# Reading a minibinder interface, side chain by side chain

The surface this binder covers takes in one face of a helix, some neighboring strands and several loops, with acidic side chains scattered around small hydrophobic patches. It belongs to an ADF-H domain-containing protein from Streptomyces. All structures and outcomes here are computed predictions, and real binding may differ.

Target sequence: MSSSIGLLEGCREVLHHLKETREINTVILRFAETPDVLLVEVEGNLTHEELVAALPVDEARLVVHELSFATPEGARRHEQVLILWVPSGAGWQEESYTAGYAALKEYLPDVRVHLTARRSDQLEYRRLVALAG

Starting design, an 86-residue minibinder: GVEELEREVEELMRMVAEARENPSMERFKRLISELDSKWMEAYRERRRLKGGGDYAKANRAITLARVLNAQMELLLRIYKRYLASQ

Modelled complex:
Amino acid sequence: MSSSIGLLEGCREVLHHLKETREINTVILRFAETPDVLLVEVEGNLTHEELVAALPVDEARLVVHELSFATPEGARRHEQVLILWVPSGAGWQEESYTAGYAALKEYLPDVRVHLTARRSDQLEYRRLVALAG
Amino acid sequence: GVEELEREVEELMRMVAEARENPSMERFKRLISELDSKWMEAYRERRRLKGGGDYAKANRAITLARVLNAQMELLLRIYKRYLASQ
Repeated sequence: MSSSIGLLEGCREVLHHLKETREINTVILRFAETPDVLLVEVEGNLTHEELVAALPVDEARLVVHELSFATPEGARRHEQVLILWVPSGAGWQEESYTAGYAALKEYLPDVRVHLTARRSDQLEYRRLVALAG
Repeated sequence: GVEELEREVEELMRMVAEARENPSMERFKRLISELDSKWMEAYRERRRLKGGGDYAKANRAITLARVLNAQMELLLRIYKRYLASQ
């Protein structure tokens, strides 16, 4: 399929469940060999440590993750984060994944926290909380 | 149930193999849609089974979703080669 089908119906349903029903907190997407089609590689409920461990050291990914944290006042907050993961060695994938990242921003306008990460230390929990806060 | 999904996925795998031997735009479009639809069914069934506490069958549904992604990848490779040959 040469047309823009990067968001298959299955992908749309999974993103709906993360965004609207909050039944899952994480979706990790990768392009199929054809860069116009995004596949759901992982969906579910991941801890922060599990999310970082699920990202390949040498391949790009797109991630939508719901971060849960306590405010200084002690209230629980939930913030969805869109992450462009482009580690060292994945430079050849950066252009296509940046385009997918832009497309996801448009598809998910209510996800307002956005991050490009090239190393796992840029995804440390405290850094994500600071970005979301 | 998951048993029906397993049989349906086997049929789709056969149809993808047939598309490798007899490629056409009509086959590619149909199979992309059918693989996507079946992936959604597997995803929904996994969530239902997990919610009902049947983790063994939920794991089988996870496996089906992974197989369907692999079949989509294979189909798209066949499609790419077909387009290059036109």

The binder's second helix lies along the target helix that carries Glu9, Gly10, Glu13, Val14 and His17. Its third helix covers the strands and loop from target Arg30 to Val40. Each variant is made from the best design so far and compared with it.

## 1. E73L

The E73L variant is predicted to bind the target far worse. Glu73, on the binder's third helix, forms a salt bridge with target Arg30 and rests against Ala32. Leucine cannot pair with that arginine, which may be why no reliable complex emerges. Glu73 stays.

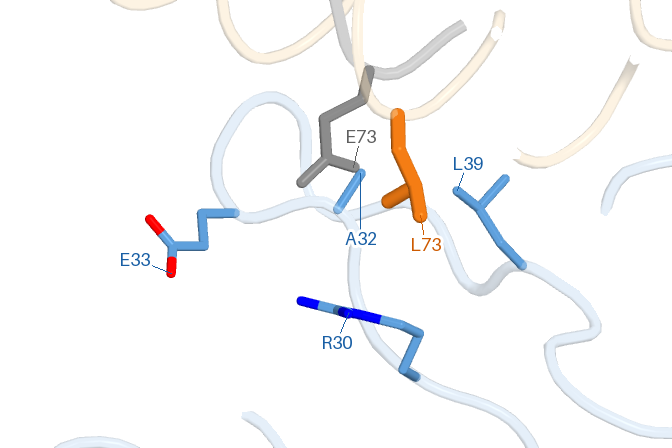
E73L, with the old side chain in gray, the new one in orange, and target Arg30, Ala32, Glu33 and Leu39 in blue. Only one of the repeated predictions is pictured each time, with dashes for its possible hydrogen bonds; a bond that most other predictions lack is treated as absent in the text.

## 2. Y43R

Carrying Y43R, the binder is expected to hold the target more weakly. Tyr43, on the second helix, lies against target Glu13, Val14, His17 and Glu43, and hydrogen-bonds to His17. Arginine reaches only Glu43, and its new salt bridge apparently cannot replace the ring's broad coverage. Tyrosine is kept.

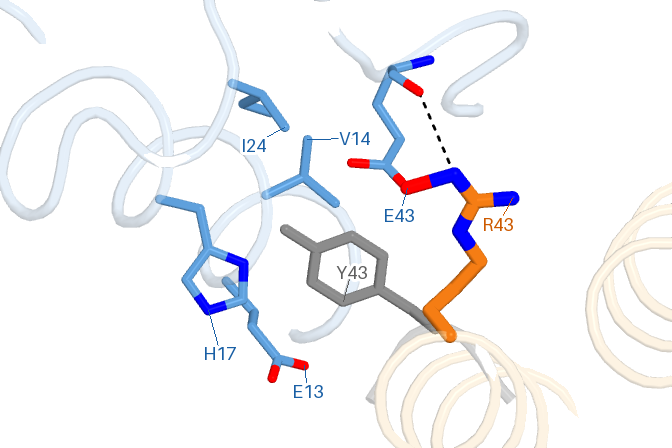
Y43R beside target Glu13, Val14, His17 and Glu43.

## 3. Y43F

Think of Y43F as a predicted downgrade to binding. Phenylalanine touches the same target residues as tyrosine but loses the hydrogen bond to His17. Since the two differ only by a hydroxyl, that bond seems to matter, and Tyr43 remains.

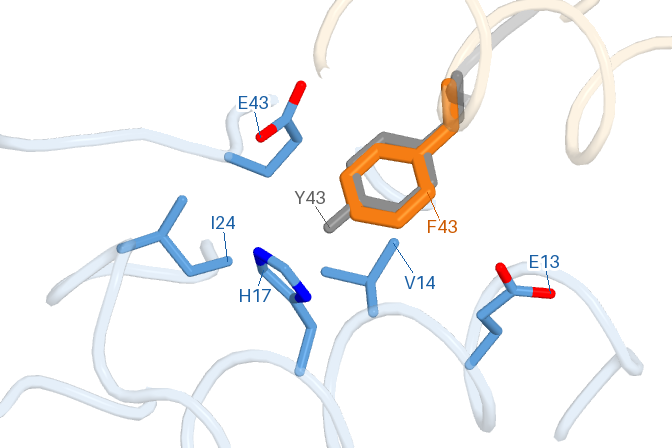
Y43F beside target Glu13, Val14, His17 and Glu43.

## 4. Y79F

Set against the best design so far, Y79F has about the same computed binding. Neither ring makes lasting contact with the target from this third-helix position, so the hydroxyl has no evident role. The substitution is not kept.

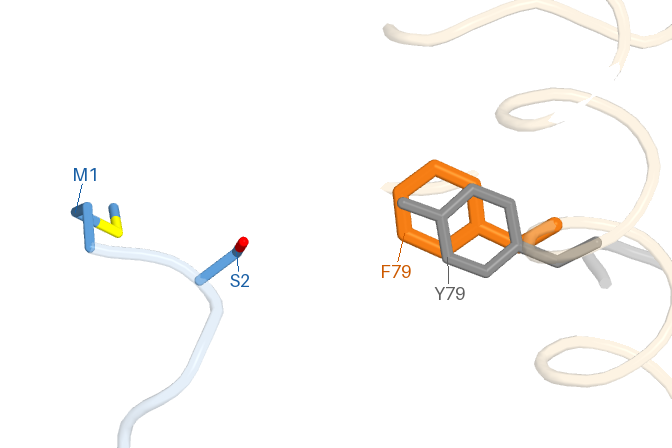
Y79F with target Met1 and Ser2.

## 5. D36Y

If D36Y is tested, it should come out far behind. The binder's Asp36, on the second helix, touches target Leu8 and Glu9 and hydrogen-bonds to the backbone of Glu9 and Gly10. A small carboxylate suits the exposed backbone amides at the start of this target helix. Bulky tyrosine probably cannot fill that role, and the variant, which docks with no certainty, is dropped.

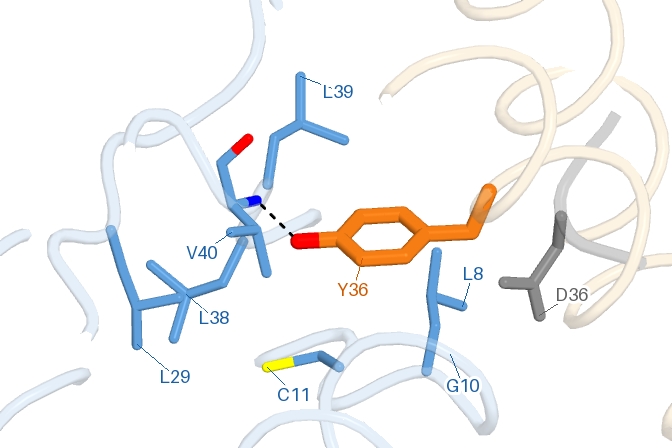
D36Y with target Leu8, Gly10, Cys11 and Val40.

## 6. M40H

The M40H variant is predicted to bind far worse. The binder's Met40, a turn beyond its Asp36, lies over target Glu9 and Gly10. With histidine, the binder has no dependable placement, perhaps because a rigid, polar ring fits poorly so near the target backbone. Met40 stays.

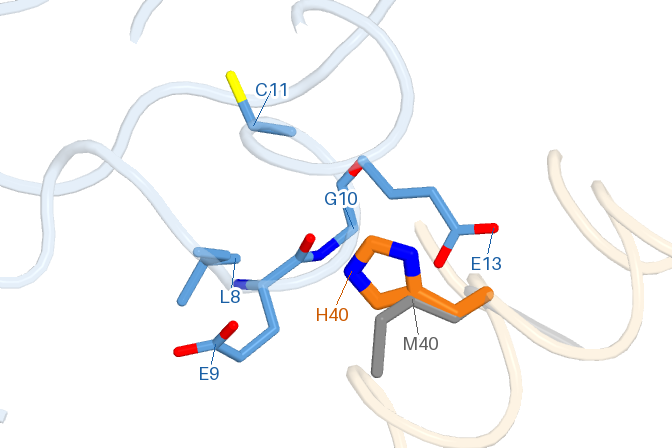
M40H, overlaid on the earlier design's pose, near target Glu9, Gly10 and Glu13.

## 7. D36K+M40L

With D36K+M40L, the modelled interaction is far weaker. No convincing complex replaces the original contacts around target Glu9 and Gly10. Lysine cannot accept backbone hydrogen bonds as aspartate does, making it a plausible cause, but leucine's share cannot be separated. Neither is kept.

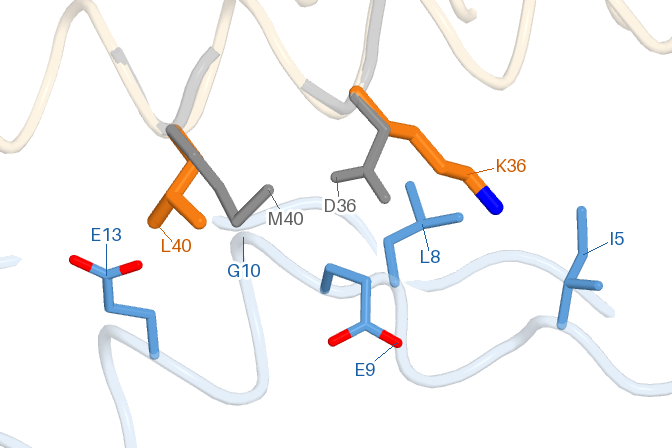
D36K+M40L, overlaid on the earlier design's pose, near target Leu8, Glu9, Gly10 and Glu13.

## 8. Y43K

Y43K amounts to a large downgrade in predicted binding. Lysine offers neither tyrosine's flat ring nor its hydroxyl, and the binder's position becomes uncertain. As with arginine, positive charge seems a poor replacement despite the nearby target glutamates, so tyrosine stays.

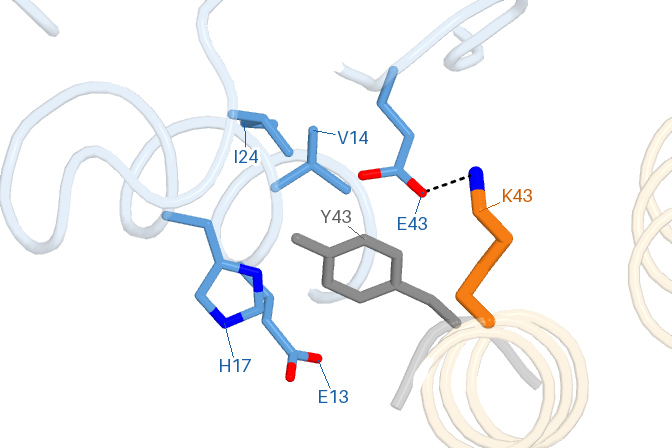
Y43K beside target Glu13, Val14, His17 and Glu43.

## 9. Y43F+E73K

Compared with the best design so far, Y43F+E73K has far worse computed binding and is discarded. It yields no trustworthy complex. Y43F already costs something alone, and lysine probably adds repulsion by facing target Arg30 with a positive charge where glutamate formed a salt bridge.

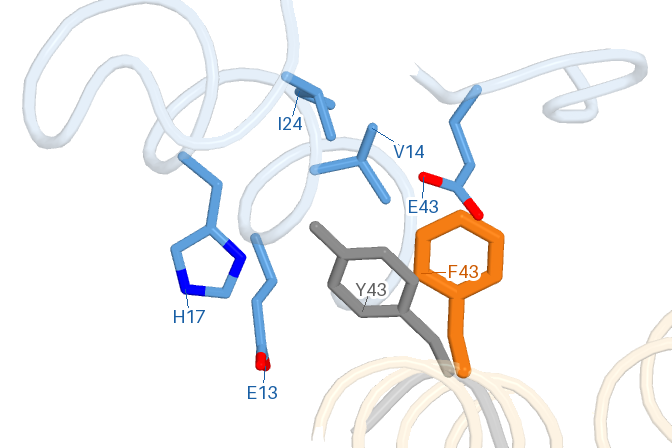
Y43F in the double variant, overlaid on the earlier design's pose, near target Glu13, Val14, His17 and Glu43.

## 10. R47Y+E73Y

Put to the test, R47Y+E73Y should fall far behind. Both tyrosines find target surface: Tyr47, on the second helix, meets His17, while Tyr73 meets Arg30, Ala32 and Leu39. However, the original salt bridges to target Glu23 and Arg30 vanish, as does the one from binder Arg77 to target Glu33. Added packing apparently fails to repay the lost charge pairs, and both substitutions are dropped.

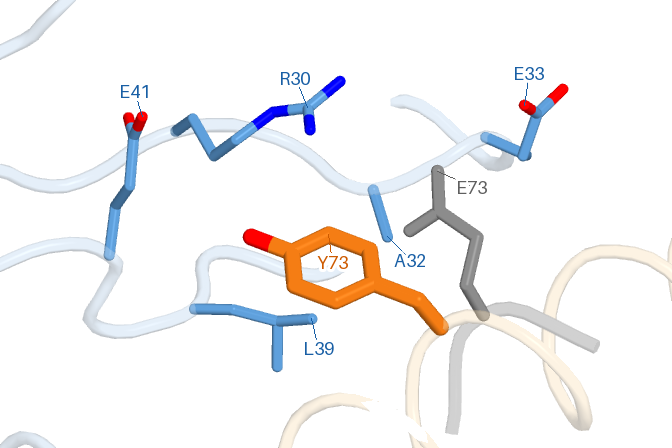
E73Y with target Arg30, Ala32, Glu33 and Leu39.

## 11. L76W

The L76W variant is expected to bind far worse. Leucine and tryptophan both touch target Val37 from the third helix, so the contacts do not explain the loss, though the larger ring may be hard to accommodate. Leu76 remains.

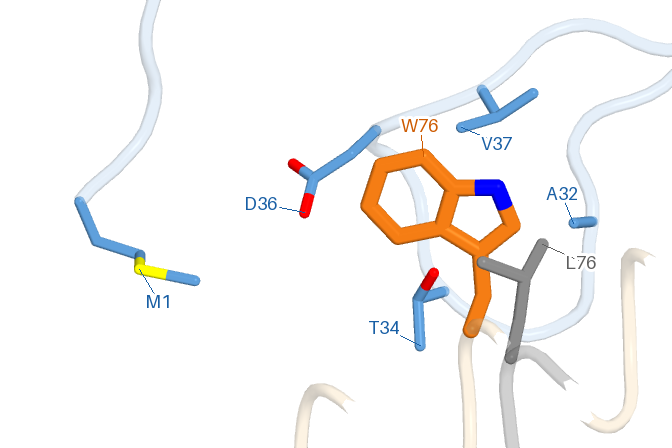
L76W with target Ala32, Thr34, Asp36 and Val37.

## 12. E73D

Carrying E73D, the binder forms a stronger predicted interaction. Aspartate keeps the salt bridge to target Arg30 and trades contact with Ala32 for contact with Glu33, including a backbone hydrogen bond. Binder Met72 also meets target Leu39. The shorter acid may allow a closer fit that outweighs its proximity to Glu33's negative charge. E73D is carried forward.

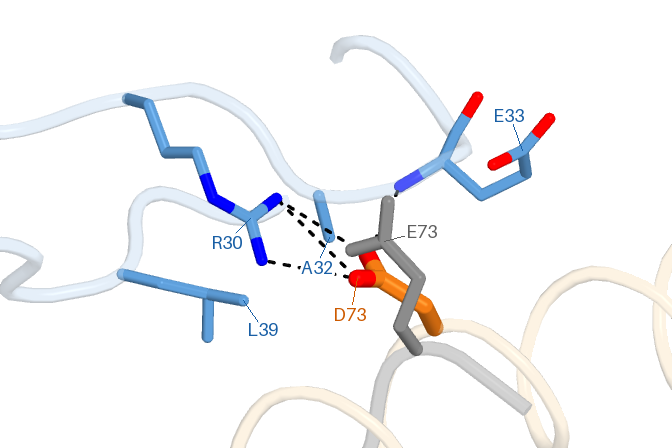
E73D with target Arg30, Ala32, Glu33 and Leu39.

## 13. R77K

Think of R77K as roughly neutral for modelled binding. On the third helix, lysine still touches target Glu33 but loses arginine's salt bridge to it, suggesting that this pairing contributes little. Arg77 stays.

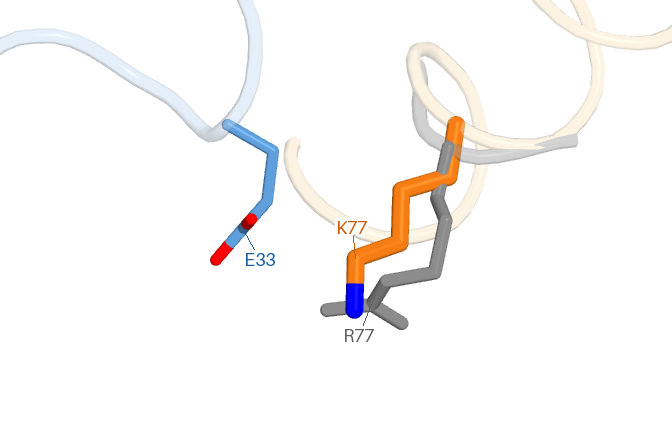
R77K beside target Glu33.

## 14. M40V+R46K

Weighed against the best design so far, M40V+R46K has better computed binding. The compact valine still touches target Glu9 but no longer Gly10. Further along the second helix, Lys46 keeps the salt bridge to target Glu43 while losing arginine's hydrogen bond to its backbone. Binder Lys80 gains a salt bridge to target Glu33, so a subtle shift in fit may be responsible. Neither substitution can be credited alone, and both are carried forward.

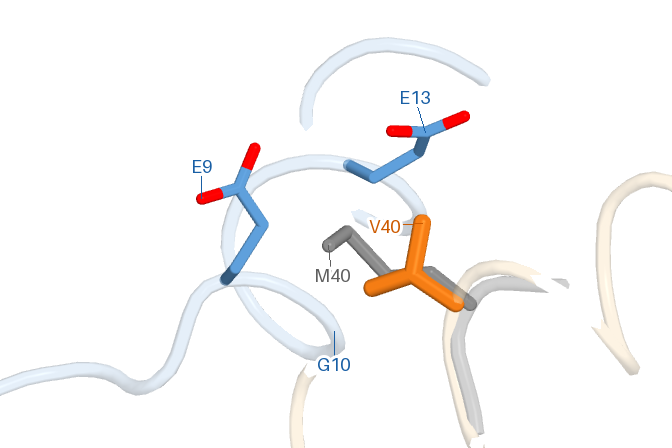
M40V with target Glu9, Gly10 and Glu13.

## 15. Y79R

If Y79R is tested, it should come out ahead. Where tyrosine had no stable partner, arginine hydrogen-bonds to target Thr34 and forms a salt bridge with target Asp36. Binder Met72 also picks up target Val37. A long, positive side chain seems to engage this acidic loop as neither aromatic ring does. Y79R is kept.

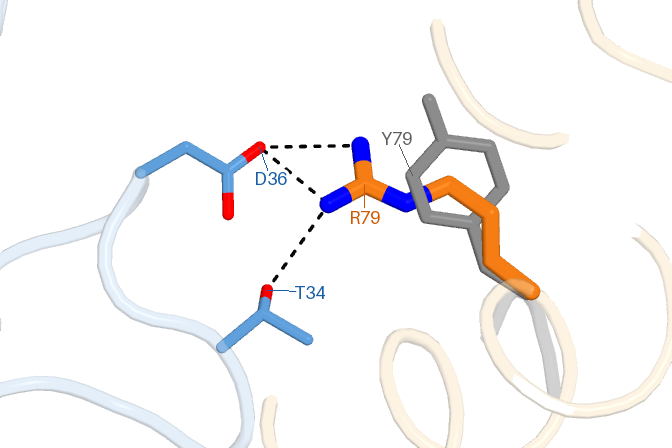
Y79R with target Thr34 and Asp36.

## 16. N69L

The N69L variant is predicted to bind about as well. Leucine, on the third helix, keeps asparagine's contact with target Leu39 but loses its hydrogen bond to the backbone of target Val40. Other changes may balance out: binder Leu76 gains target Ala32, for example, while binder Asp73 loses both its hydrogen bond and its like-charge approach to target Glu33. Asn69 stays.

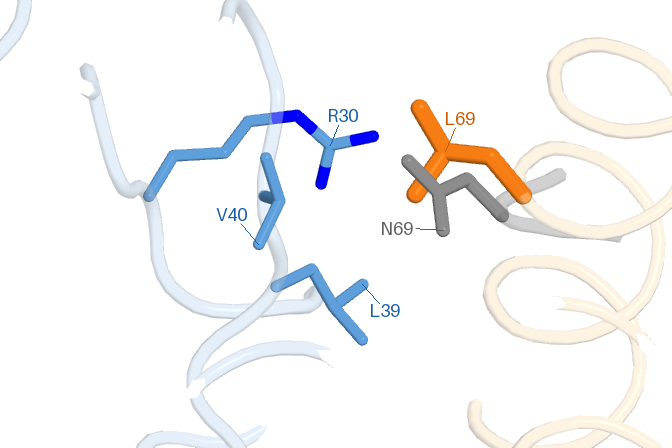
N69L with target Arg30, Leu39 and Val40.

## What this target wants from a binder

The best design overall carries M40V+R46K+E73D+Y79R. It is predicted to bind far better than the start, with a confidently modelled interface.

Final sequence: GVEELEREVEELMRMVAEARENPSMERFKRLISELDSKWVEAYREKRRLKGGGDYAKANRAITLARVLNAQMDLLLRIRKRYLASQ

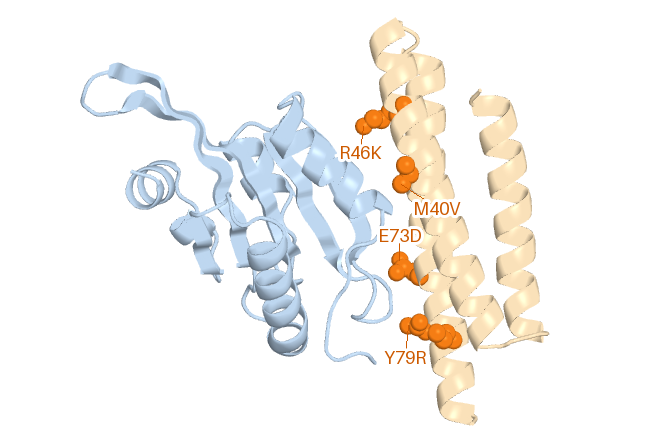
The final complex, with the target in pale blue, the binder in pale orange and the side chains that differ from the start as orange spheres.

On the binder's second helix, the predictions favor aspartate at 36 to meet the backbone at the start of the target helix, and tyrosine at 43 for its ring and its hydrogen bond to target His17. Binder Trp39, never varied, covers target Gly10, Val14 and Val40. Valine at 40 and lysine at 46 are favored together, and positive side chains at 44, 46 and 47 pair with target Glu13, Glu43 and Glu23.

On the third helix, they favor an acid at 73, preferably aspartate, facing target Arg30, leucine at 76 against target Val37, and arginine at 79 reaching target Thr34 and Asp36. Leucine at 69 and lysine at 77 are tolerated.

The changes to avoid, by these predictions, are removing the acid at binder position 36 or 73, placing histidine at 40 or tryptophan at 76, and trading away Tyr43, even for a positive charge that seems to suit so acidic a surface.